# A nanobody against a Flavobacteriales plasmid stabilization protein

The target is a plasmid stabilization protein from Flavobacteriales: MKIVWEDRALSDLKNAISFIKLQSPKNAEMVLEKLIKLSESLSNMPYKFPKEPVYNRENIRFVTKWSFKIIYQVENEMIIILRIFSIHQNPDKILE

The starting nanobody, numbered sequentially along its chain, is: QVQLQESGGGLVQAGGSLRLSCAASGSRKKDHIFGWYRQAPGKEREFVAAIDSDEQTAYRDSVKGRFTISRDNAKNTVYLQMNSLKPEDTAVYYCAAAYVGLYDDHVYWGQGTQVTVSS

Modelled complex:
Amino acid sequence: MKIVWEDRALSDLKNAISFIKLQSPKNAEMVLEKLIKLSESLSNMPYKFPKEPVYNRENIRFVTKWSFKIIYQVENEMIIILRIFSIHQNPDKILE
Amino acid sequence: QVQLQESGGGLVQAGGSLRLSCAASGSRKKDHIFGWYRQAPGKEREFVAAIDSDEQTAYRDSVKGRFTISRDNAKNTVYLQMNSLKPEDTAVYYCAAAYVGLYDDHVYWGQGTQVTVSS
């Protein structure tokens, strides 16, 4: 399956990574690598992660990693990354 | 590249207010996330507040509700409004910036401005 990023999701990622970069460029590089790897893995059994309850559609799913929630849509032969949310607003705590 | 200059520090009594300013110059200033850090004598530099290019904000827990970060892209300036100041807020405050992007990992820092809160 092909992984496609909506403009908003790419903006979410850029802001999240840049926020970590203020504290530690090394941690930002590691987080970026891991989030990209996680997103690429979504094409394998894309329905294994739970349905996103606010969208409440069978083909819109989410996965969490550290303080990040990735929302994606399964559409035909694509995985569409819709949003990346962070639940921590303190860069010292993002990886906790 | 971005250059940062802080101002607005000073001496204030507990319970008082200060507004710090960080003037940014250089290329692509609106494409940066900005933050305020502080360092008290004998302590490590610590995060205070940050604001991204979408004006989303984050705060250290101990300053939430008392401090407000904001940005004025027309003036290329980032502010930290500091209310209900306490002696434990005494520190040198630094402005910091990082490019909003996946590949530039450089962080720019100002020289700092002293804030002293007396009891």
């Amino acid at each position: 399956m092909k992984i496609v990023w909506e403009d908003r999701a790419l903006s979410d990622l850029k802001n999240a990574i840049s926020f970590i970069k203020l504290q530690s460029p090394k941690n930002a590089e590691m987080v970026l690598e891991k989030l990209i790897k996680l997103s690429e893995s979504l094409s394998n059994m894309p329905y294994k992660f739970p349905k996103e309850p606010v969208y409440n559609r069978e083909n819109i799913r989410f996965v969490t990693k550290w303080s990040f929630k990735i929302i994606y849509q399964v559409e035909n032969e694509m995985i569409i990354i819709l949003r990346i949310f962070s639940i921590h607003q303190n860069p010292d705590k993002i990886l906790e | 590249q971005v250059q940062l200059q802080e101002s607005g520090g000073g001496l204030v009594q507990a319970g008082g207010s200060l507004r710090l300013s960080c003037a940014a110059s250089g290329s692509r200033k609106k494409d940066h996330i900005f933050g305020w850090y502080r360092q008290a004598p004998g302590k490590e530099r610590e995060f205070v507040a940050a604001i991204d290019s979408d004006e989303q904000t984050a705060y250290r827990d101990s300053v939430k509700g008392r401090f407000t970060i904001s940005r004025d892209n027309a003036k290329n300036t980032v502010y930290l409004q500091m209310n209900s100041l306490k002696p434990e807020d005494t520190a040198v405050y630094y402005c910091a910036a990082a490019y909003v992007g996946l590949y530039d990992d450089h962080v720019y820092w100002g020289q700092g401005t002293q804030v002293t809160v007396s009891s």

All structures and binding effects described here are inferred by computation, and none has been observed experimentally.

## CDR3, CDR1 and the helix around target Ser18

Round 1 applies p.Thr57Asn + p.Ala98Val + p.Tyr99Phe to the starting design, the first parent, and the predicted effect is negative. In the parent, Thr57 of CDR2 grazes target Gln89. In CDR3, Ala98 rests on target Leu22, and the Tyr99 backbone hydrogen-bonds to target Ser18 and Lys21. The variant cannot be placed reliably on the target, so its contacts are unknown. Valine might crowd Leu22, but no single mutation can be blamed.

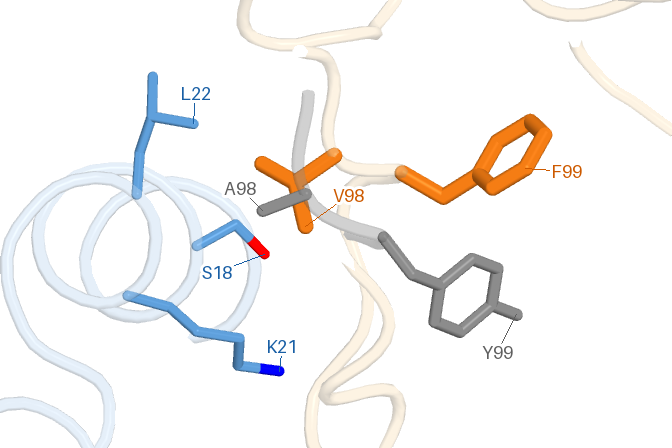
The sites of p.Ala98Val + p.Tyr99Phe, with old side chains in gray, new ones in orange, and target Ser18, Lys21 and Leu22 in blue. The close-ups each come from a single predicted structure, whose polar contacts are dashed; the description keeps to bonds found in a majority of the models.

Round 2 makes p.Val100Asn in CDR3, giving a poorer predicted binder. Val100 lies against target Lys14, whose long hydrocarbon stem can support a nonpolar neighbor. Asparagine is similar in size but polar, and in this parent it may not repay the cost of shedding water. No dependable pose emerges to check that idea.

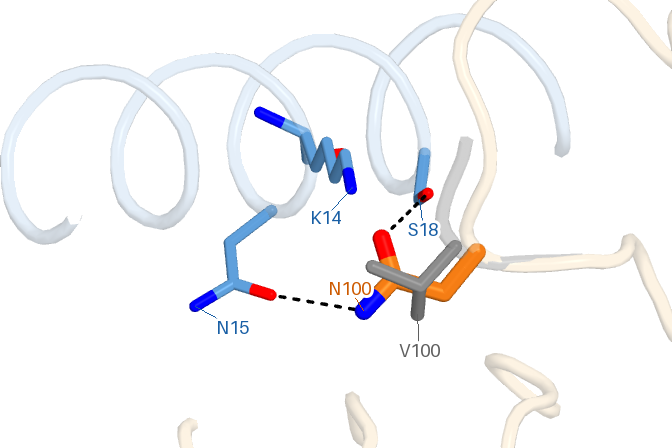
Binder mutation p.Val100Asn beside target Lys14, Asn15 and Ser18.

In round 3, p.Ile33His in CDR1 is predicted to be damaging. Ile33 sits against target Ser18, Phe19 and Leu22, a largely hydrophobic patch on one face of a helix. With histidine, the binding position becomes uncertain. A flat, polar ring is probably a poor substitute for branched hydrocarbon on this surface.

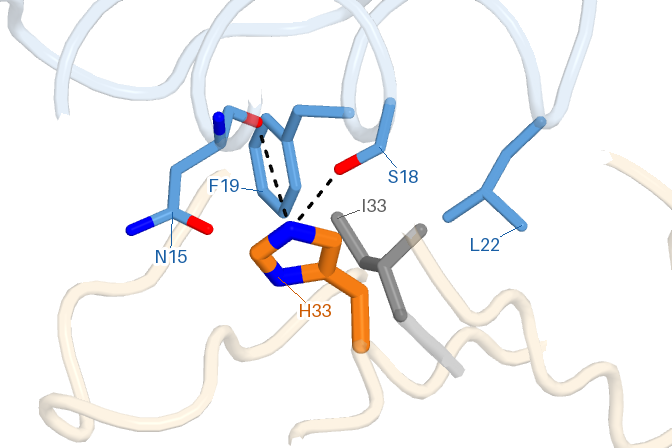
Binder mutation p.Ile33His with target Asn15, Ser18, Phe19 and Leu22.

Round 4 combines p.Ala50Tyr + p.Ala97Arg + p.Gly101Phe, and the variant is predicted to bind worse. Ala50 in CDR2 meets target Phe19, while in CDR3 Ala97 just reaches target Leu22 and the Gly101 backbone hydrogen-bonds to target Ser18 and Lys21. Each mutation puts a large side chain where there is little or none. Crowding could explain the lack of a convincing complex, though the responsible site is unresolved.

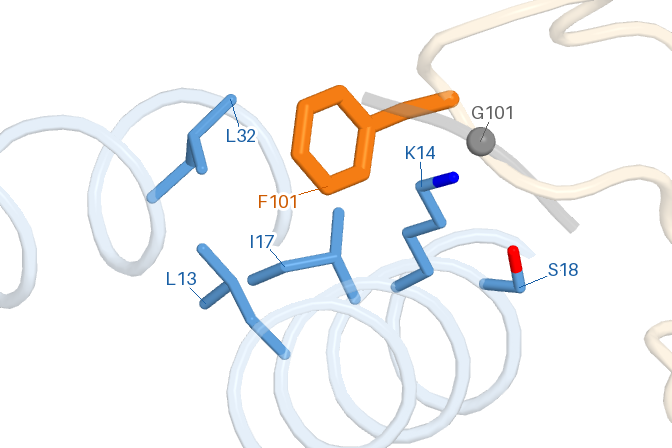
The p.Gly101Phe site near target Leu13, Lys14, Ile17, Ser18 and Leu32.

Round 5 alters CDR3 with p.Val100Pro + p.Leu102Tyr + p.Asp105Arg, and the predicted effect is negative. The parent's Leu102 nestles among target Leu13, Lys14, Ile17 and Leu32, with Val100 on target Lys14 and Asp105 on target Pro25. The new contacts cannot be assigned. Proline may restrict the loop, tyrosine may overfill the leucine's site, and arginine reverses a charge near target Lys21.

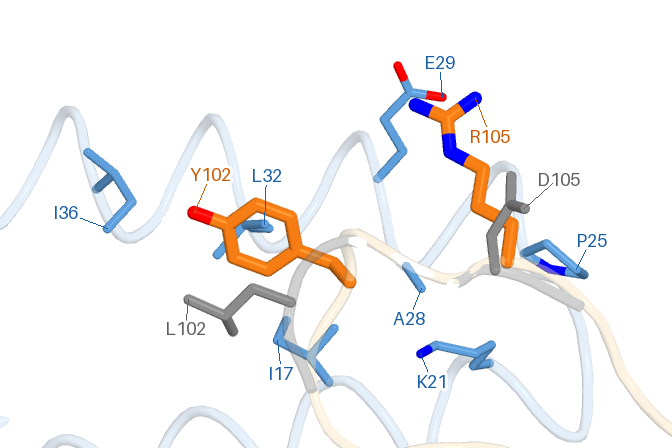
The p.Leu102Tyr + p.Asp105Arg sites, overlaid on the parent's pose, with target Ile17, Lys21, Pro25 and Leu32.

Round 6 tests p.Gly101Trp alone, which is predicted to be damaging. Glycine's backbone bonds to target Ser18 and Lys21 give way to an unresolved arrangement. Even a residue that binds through its backbone can be hard to replace: glycine permits turns and close approaches that other residues resist, and CDR3 may rely on that freedom here.

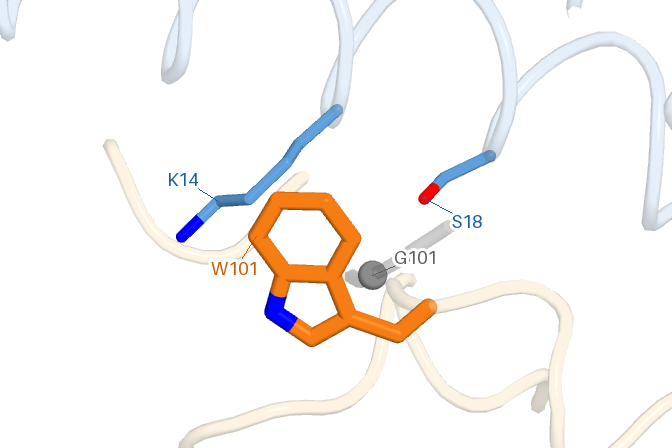
Binder mutation p.Gly101Trp next to target Lys14 and Ser18.

With p.Val100Ala + p.Leu102Val + p.Asp104Pro, round 7 yields a poorer predicted binder. Shortening Val100 and Leu102 leaves less hydrocarbon to cover target Lys14 and the neighboring Leu13, Ile17 and Leu32. Proline could also distort CDR3 where the Asp104 backbone hydrogen-bonds to target Lys21. Both explanations are tentative, since the variant has no trustworthy pose.

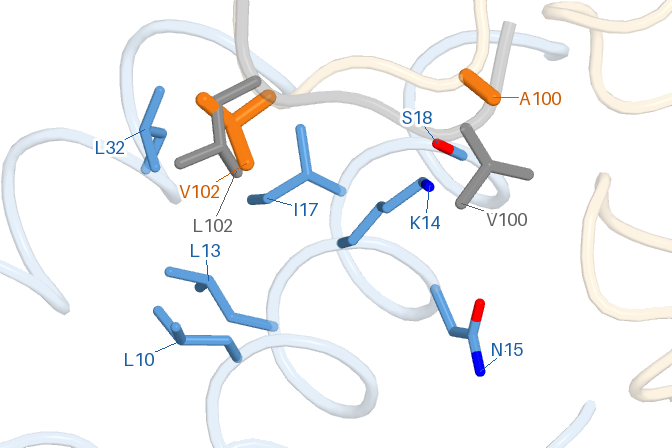
The p.Val100Ala + p.Leu102Val sites among target Leu13, Lys14, Ile17 and Leu32.

Round 8 returns to CDR1 with p.Ile33Ala, and this variant is predicted to bind worse. Alanine is nonpolar but probably too short to cover target Ser18, Phe19 and Leu22 as isoleucine does, and the complex is left ill defined. Together with the histidine result, this suggests that position 33 needs both reach and hydrophobicity.

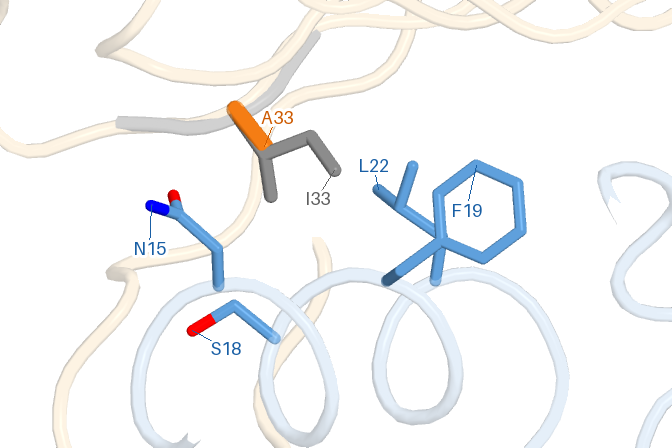
Binder mutation p.Ile33Ala, overlaid on the parent's pose, with target Ser18, Phe19 and Leu22.

For p.Val107Tyr in round 9, the predicted effect is negative. Val107, near the end of CDR3, leans on target Lys21 and Leu22. The tyrosine variant settles into no clear binding mode. A compact side chain plausibly fits against the lysine stem and leucine better than a long, rigid ring does.

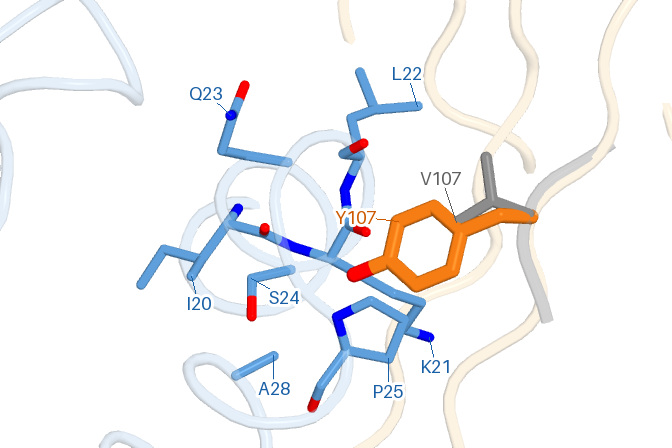
Binder mutation p.Val107Tyr, overlaid on the parent's pose, near target Lys21, Leu22 and Pro25.

Round 10 introduces p.Gly101Ile and produces a poorer predicted binder. Its placement is too uncertain to show whether the backbone bonds to target Ser18 and Lys21 survive. Isoleucine branches close to the main chain and limits its angles. Since both it and tryptophan are unfavorable, the difficulty seems to extend beyond aromatic rings.

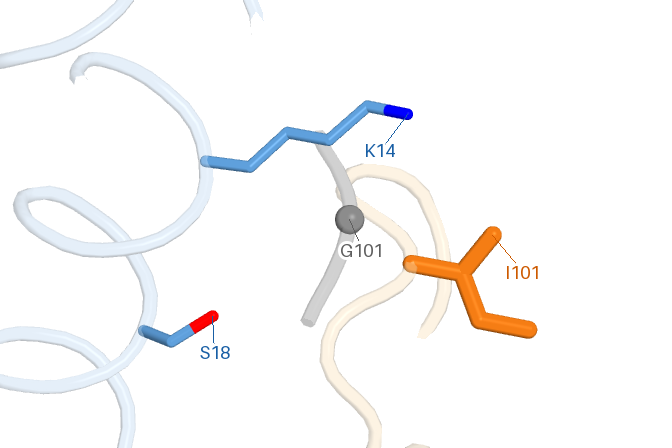
Binder mutation p.Gly101Ile beside target Lys14 and Ser18.

In round 11, p.Tyr59Trp + p.Gly101Leu + p.Val107Leu is predicted to be damaging. Tyr59 in CDR2 only brushes target Gln89 and Asn90, whereas Gly101 and Val107 engage the helix around target Lys21. No reliable complex results. The earlier single mutations make the loss of glycine a reasonable suspect, but this round cannot separate it from its companions.

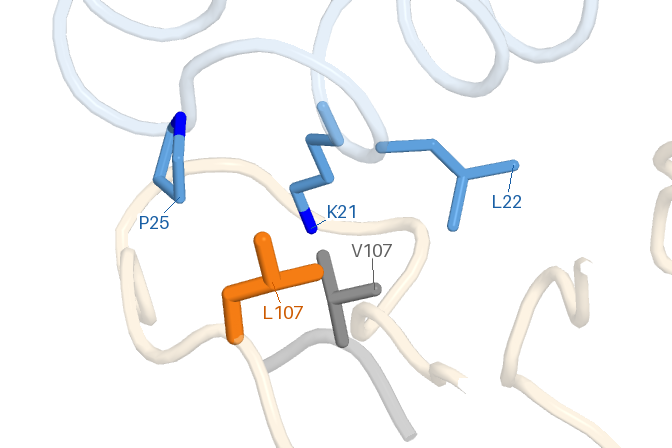
The p.Val107Leu site with target Lys21, Leu22 and Pro25.

## CDR2 at target Asn15 and Phe19

Round 12 makes p.Asp52Phe in CDR2, giving a far better predicted binder. Asp52 lies against target Asn15, and phenylalanine keeps that contact while also reaching target Phe19. The likely benefit is that a charged group, costly to bury, gives way to a ring that extends the hydrophobic cover provided by binder Ile33 and Ala50.

The gain comes despite lost hydrogen bonds, from binder Ser53 to target Asn15 and from the Tyr99 and Gly101 backbones to target Ser18. Good packing can apparently outweigh such losses. This variant replaces the starting design as the parent.

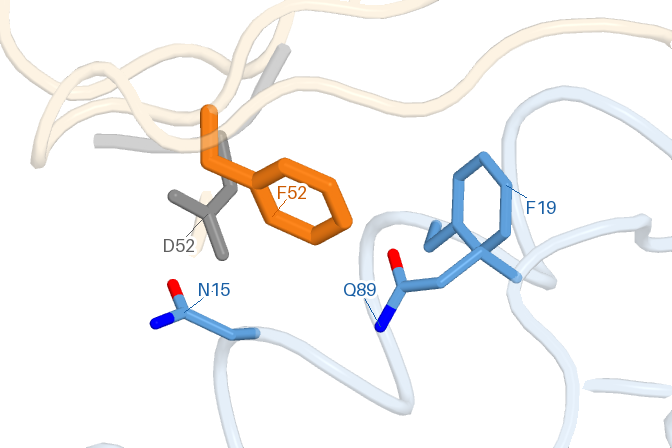
Binder mutation p.Asp52Phe with target Asn15, Phe19 and Gln89.

## The loops along target Lys14 to Pro25

Round 13 brings p.Leu102Gln + p.Asp104Gln + p.Asp105Tyr into CDR3, and the predicted effect is strongly negative. The variant has no credible pose. Glutamine at 102 would put a polar amide where leucine covers target Leu13, Ile17 and Leu32. The other mutations remove negative charge near target Lys21, which the Asp104 backbone binds and Asp105 skims. Either change might contribute.

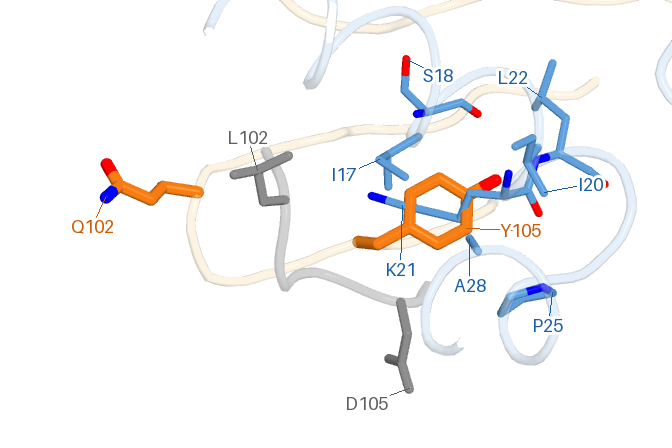
The p.Leu102Gln + p.Asp105Tyr sites, overlaid on the parent's pose, with target Ile17, Lys21 and Pro25.

Round 14 combines p.Ala58Val + p.Val100Asn + p.Asp105Asn, and the variant is predicted to bind better. In CDR2, Val58 retains alanine's contacts with target Phe19 and Gln89 and offers more nonpolar surface. Asn100 stays against target Lys14 and adds a hydrogen bond to target Ser18. Asn105 rests on target Pro25, which aspartate only skims. All three mutations pass into the new parent.

Recall that p.Val100Asn alone is unfavorable in round 2. It may suit this background because target Ser18 has lost its bonds to the CDR3 backbone, or the accompanying mutations may offset its cost. The credit belongs to the set.

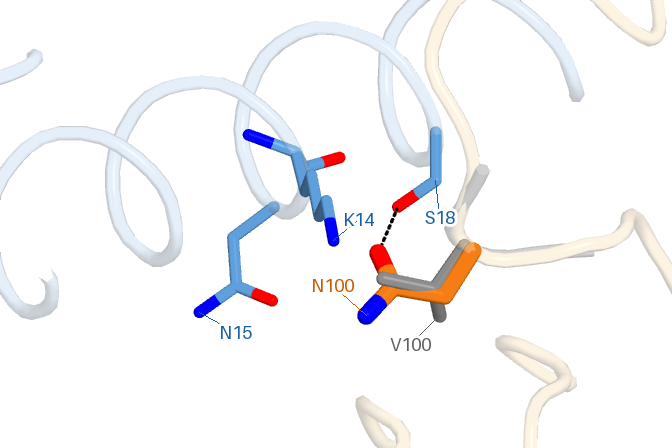
The p.Val100Asn site near target Lys14, Asn15 and Ser18.

In round 15, p.Ile33Val + p.Asn100Ser + p.Asn105Ile is predicted to be severely damaging. Valine trims the CDR1 side chain covering target Phe19 and Leu22. Serine may be too short to reproduce asparagine's bond to target Ser18, and isoleucine changes both shape and polarity beside target Pro25. The first two look conservative, yet the combination leaves the nanobody without a well-defined position.

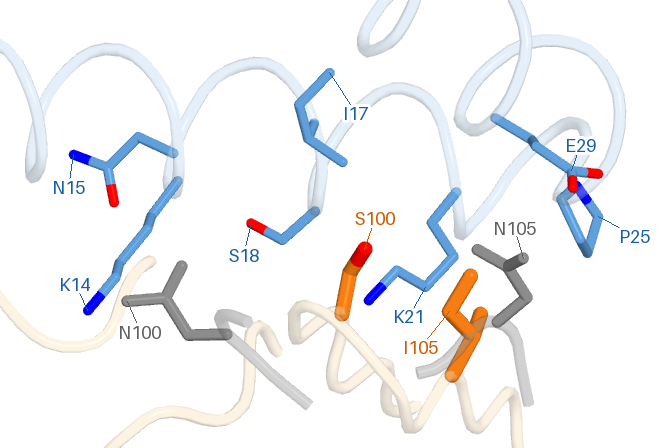
The p.Asn100Ser + p.Asn105Ile sites, overlaid on the parent's pose, with target Lys14, Ser18, Lys21 and Pro25.

Round 16 tests p.Asp54Glu in CDR2, which gives a poorer predicted binder. Glutamate preserves aspartate's hydrogen bond to target Asn15 and, being longer, also bonds to target Ser11. Elsewhere, binder Ala98 gains contact with target Leu22, while Asn100 loses its packing against target Lys14. These contacts do not clearly explain the decline, although immobilizing a more flexible side chain may carry a cost.

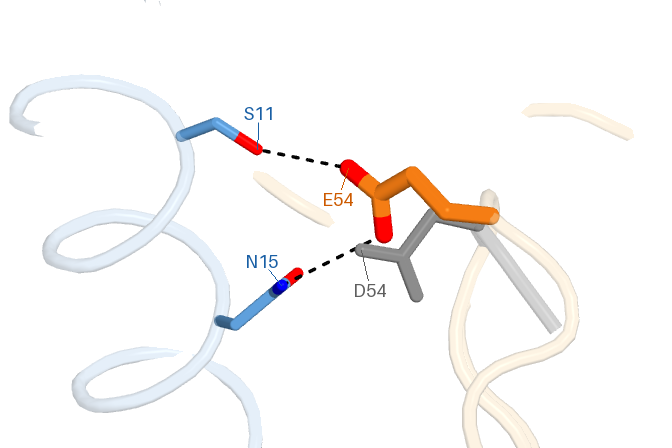
Binder mutation p.Asp54Glu beside target Ser11 and Asn15.

With p.Ile33Leu + p.Tyr99Trp + p.Gly101Ser, the round 17 variant is predicted to bind far worse. The nanobody shifts on the target. Leu33 still meets target Ser18 and Leu22 but misses Phe19, and binder Ala98 loses contact with target Lys21. The backbones at 99 and 101 keep their bonds to Lys21, and Trp99 adds a backbone bond to Ser18. Lost packing may outweigh that addition, though the shift cannot be traced to one mutation.

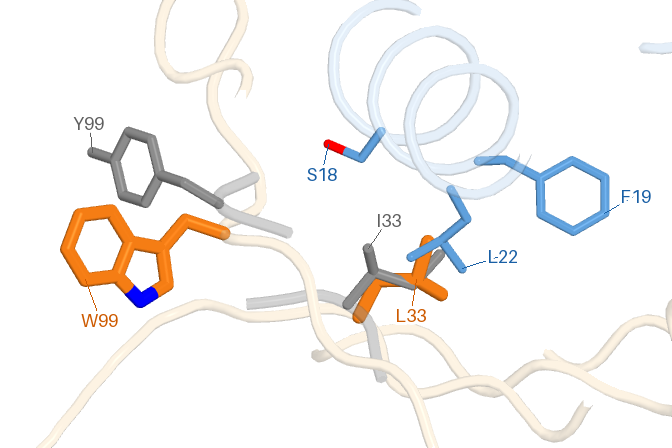
The p.Ile33Leu + p.Tyr99Trp sites with target Ser18, Phe19 and Leu22.

Round 18 applies p.Asp104Gln + p.Asn105Arg + p.Val107Asn to CDR3, and the predicted effect is strongly negative. In the parent, the Asp104 backbone binds target Lys21, Asn105 meets target Pro25, and Val107 spans target Lys21, Leu22 and Pro25. The variant cannot be positioned with confidence. A more positive loop may repel the lysine, and asparagine at 107 would put a polar group on a hydrophobic surface.

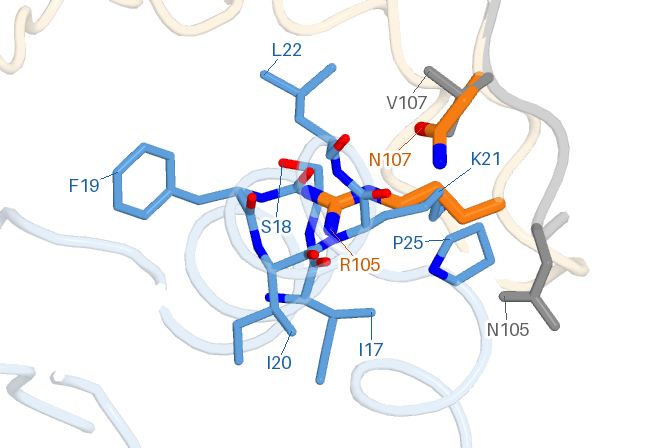
The p.Asn105Arg + p.Val107Asn sites, overlaid on the parent's pose, near target Lys21, Leu22 and Pro25.

## The whole interface

The best design overall comes from round 14 and carries p.Asp52Phe + p.Ala58Val + p.Val100Asn + p.Asp105Asn. It is predicted to bind far better than the starting nanobody, and its interface is modelled with moderate confidence.

Its sequence is: QVQLQESGGGLVQAGGSLRLSCAASGSRKKDHIFGWYRQAPGKEREFVAAIFSDEQTVYRDSVKGRFTISRDNAKNTVYLQMNSLKPEDTAVYYCAAAYNGLYDNHVYWGQGTQVTVSS

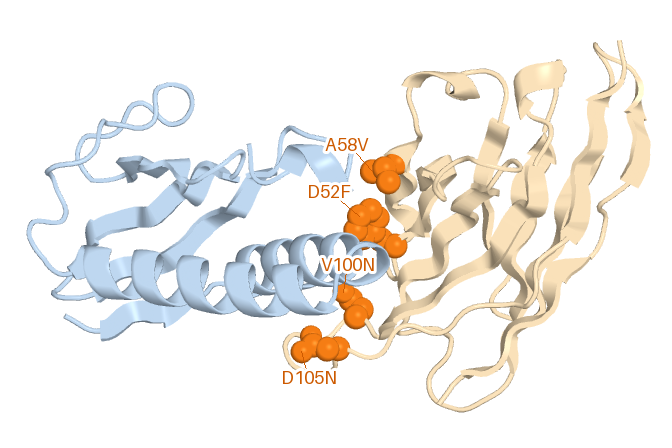
The final complex, with the target in pale blue, the binder in pale orange, and side chains that differ from the start as orange spheres.

The predictions favor a binder that covers target Phe19 and Leu22 with closely fitting nonpolar side chains. Phenylalanine at binder position 52 has the clearest support, and isoleucine is preferred at 33. Binder Ala50, Val58 and Val107 add to this cover, as do framework Tyr37 and Phe47, which are never varied. Leu102, joined by Tyr103, covers another hydrophobic patch around target Leu32, although its replacements are tested only in combinations.

Among polar contacts, the predictions favor aspartate over glutamate at binder position 54, facing target Asn15. Asn100 by target Ser18 and Asn105 by target Pro25 are supported only together, alongside Phe52 and Val58. The CDR3 backbone at 99, 101 and 104 holds target Lys21, and every variant lacking Gly101 is a poorer predicted binder.

The predictions argue against bulk at 101, a shorter or polar residue at 33, and a large ring at 107. More tentatively, they also disfavor polar groups at 102 and 107, prolines within CDR3, and arginine near target Lys21.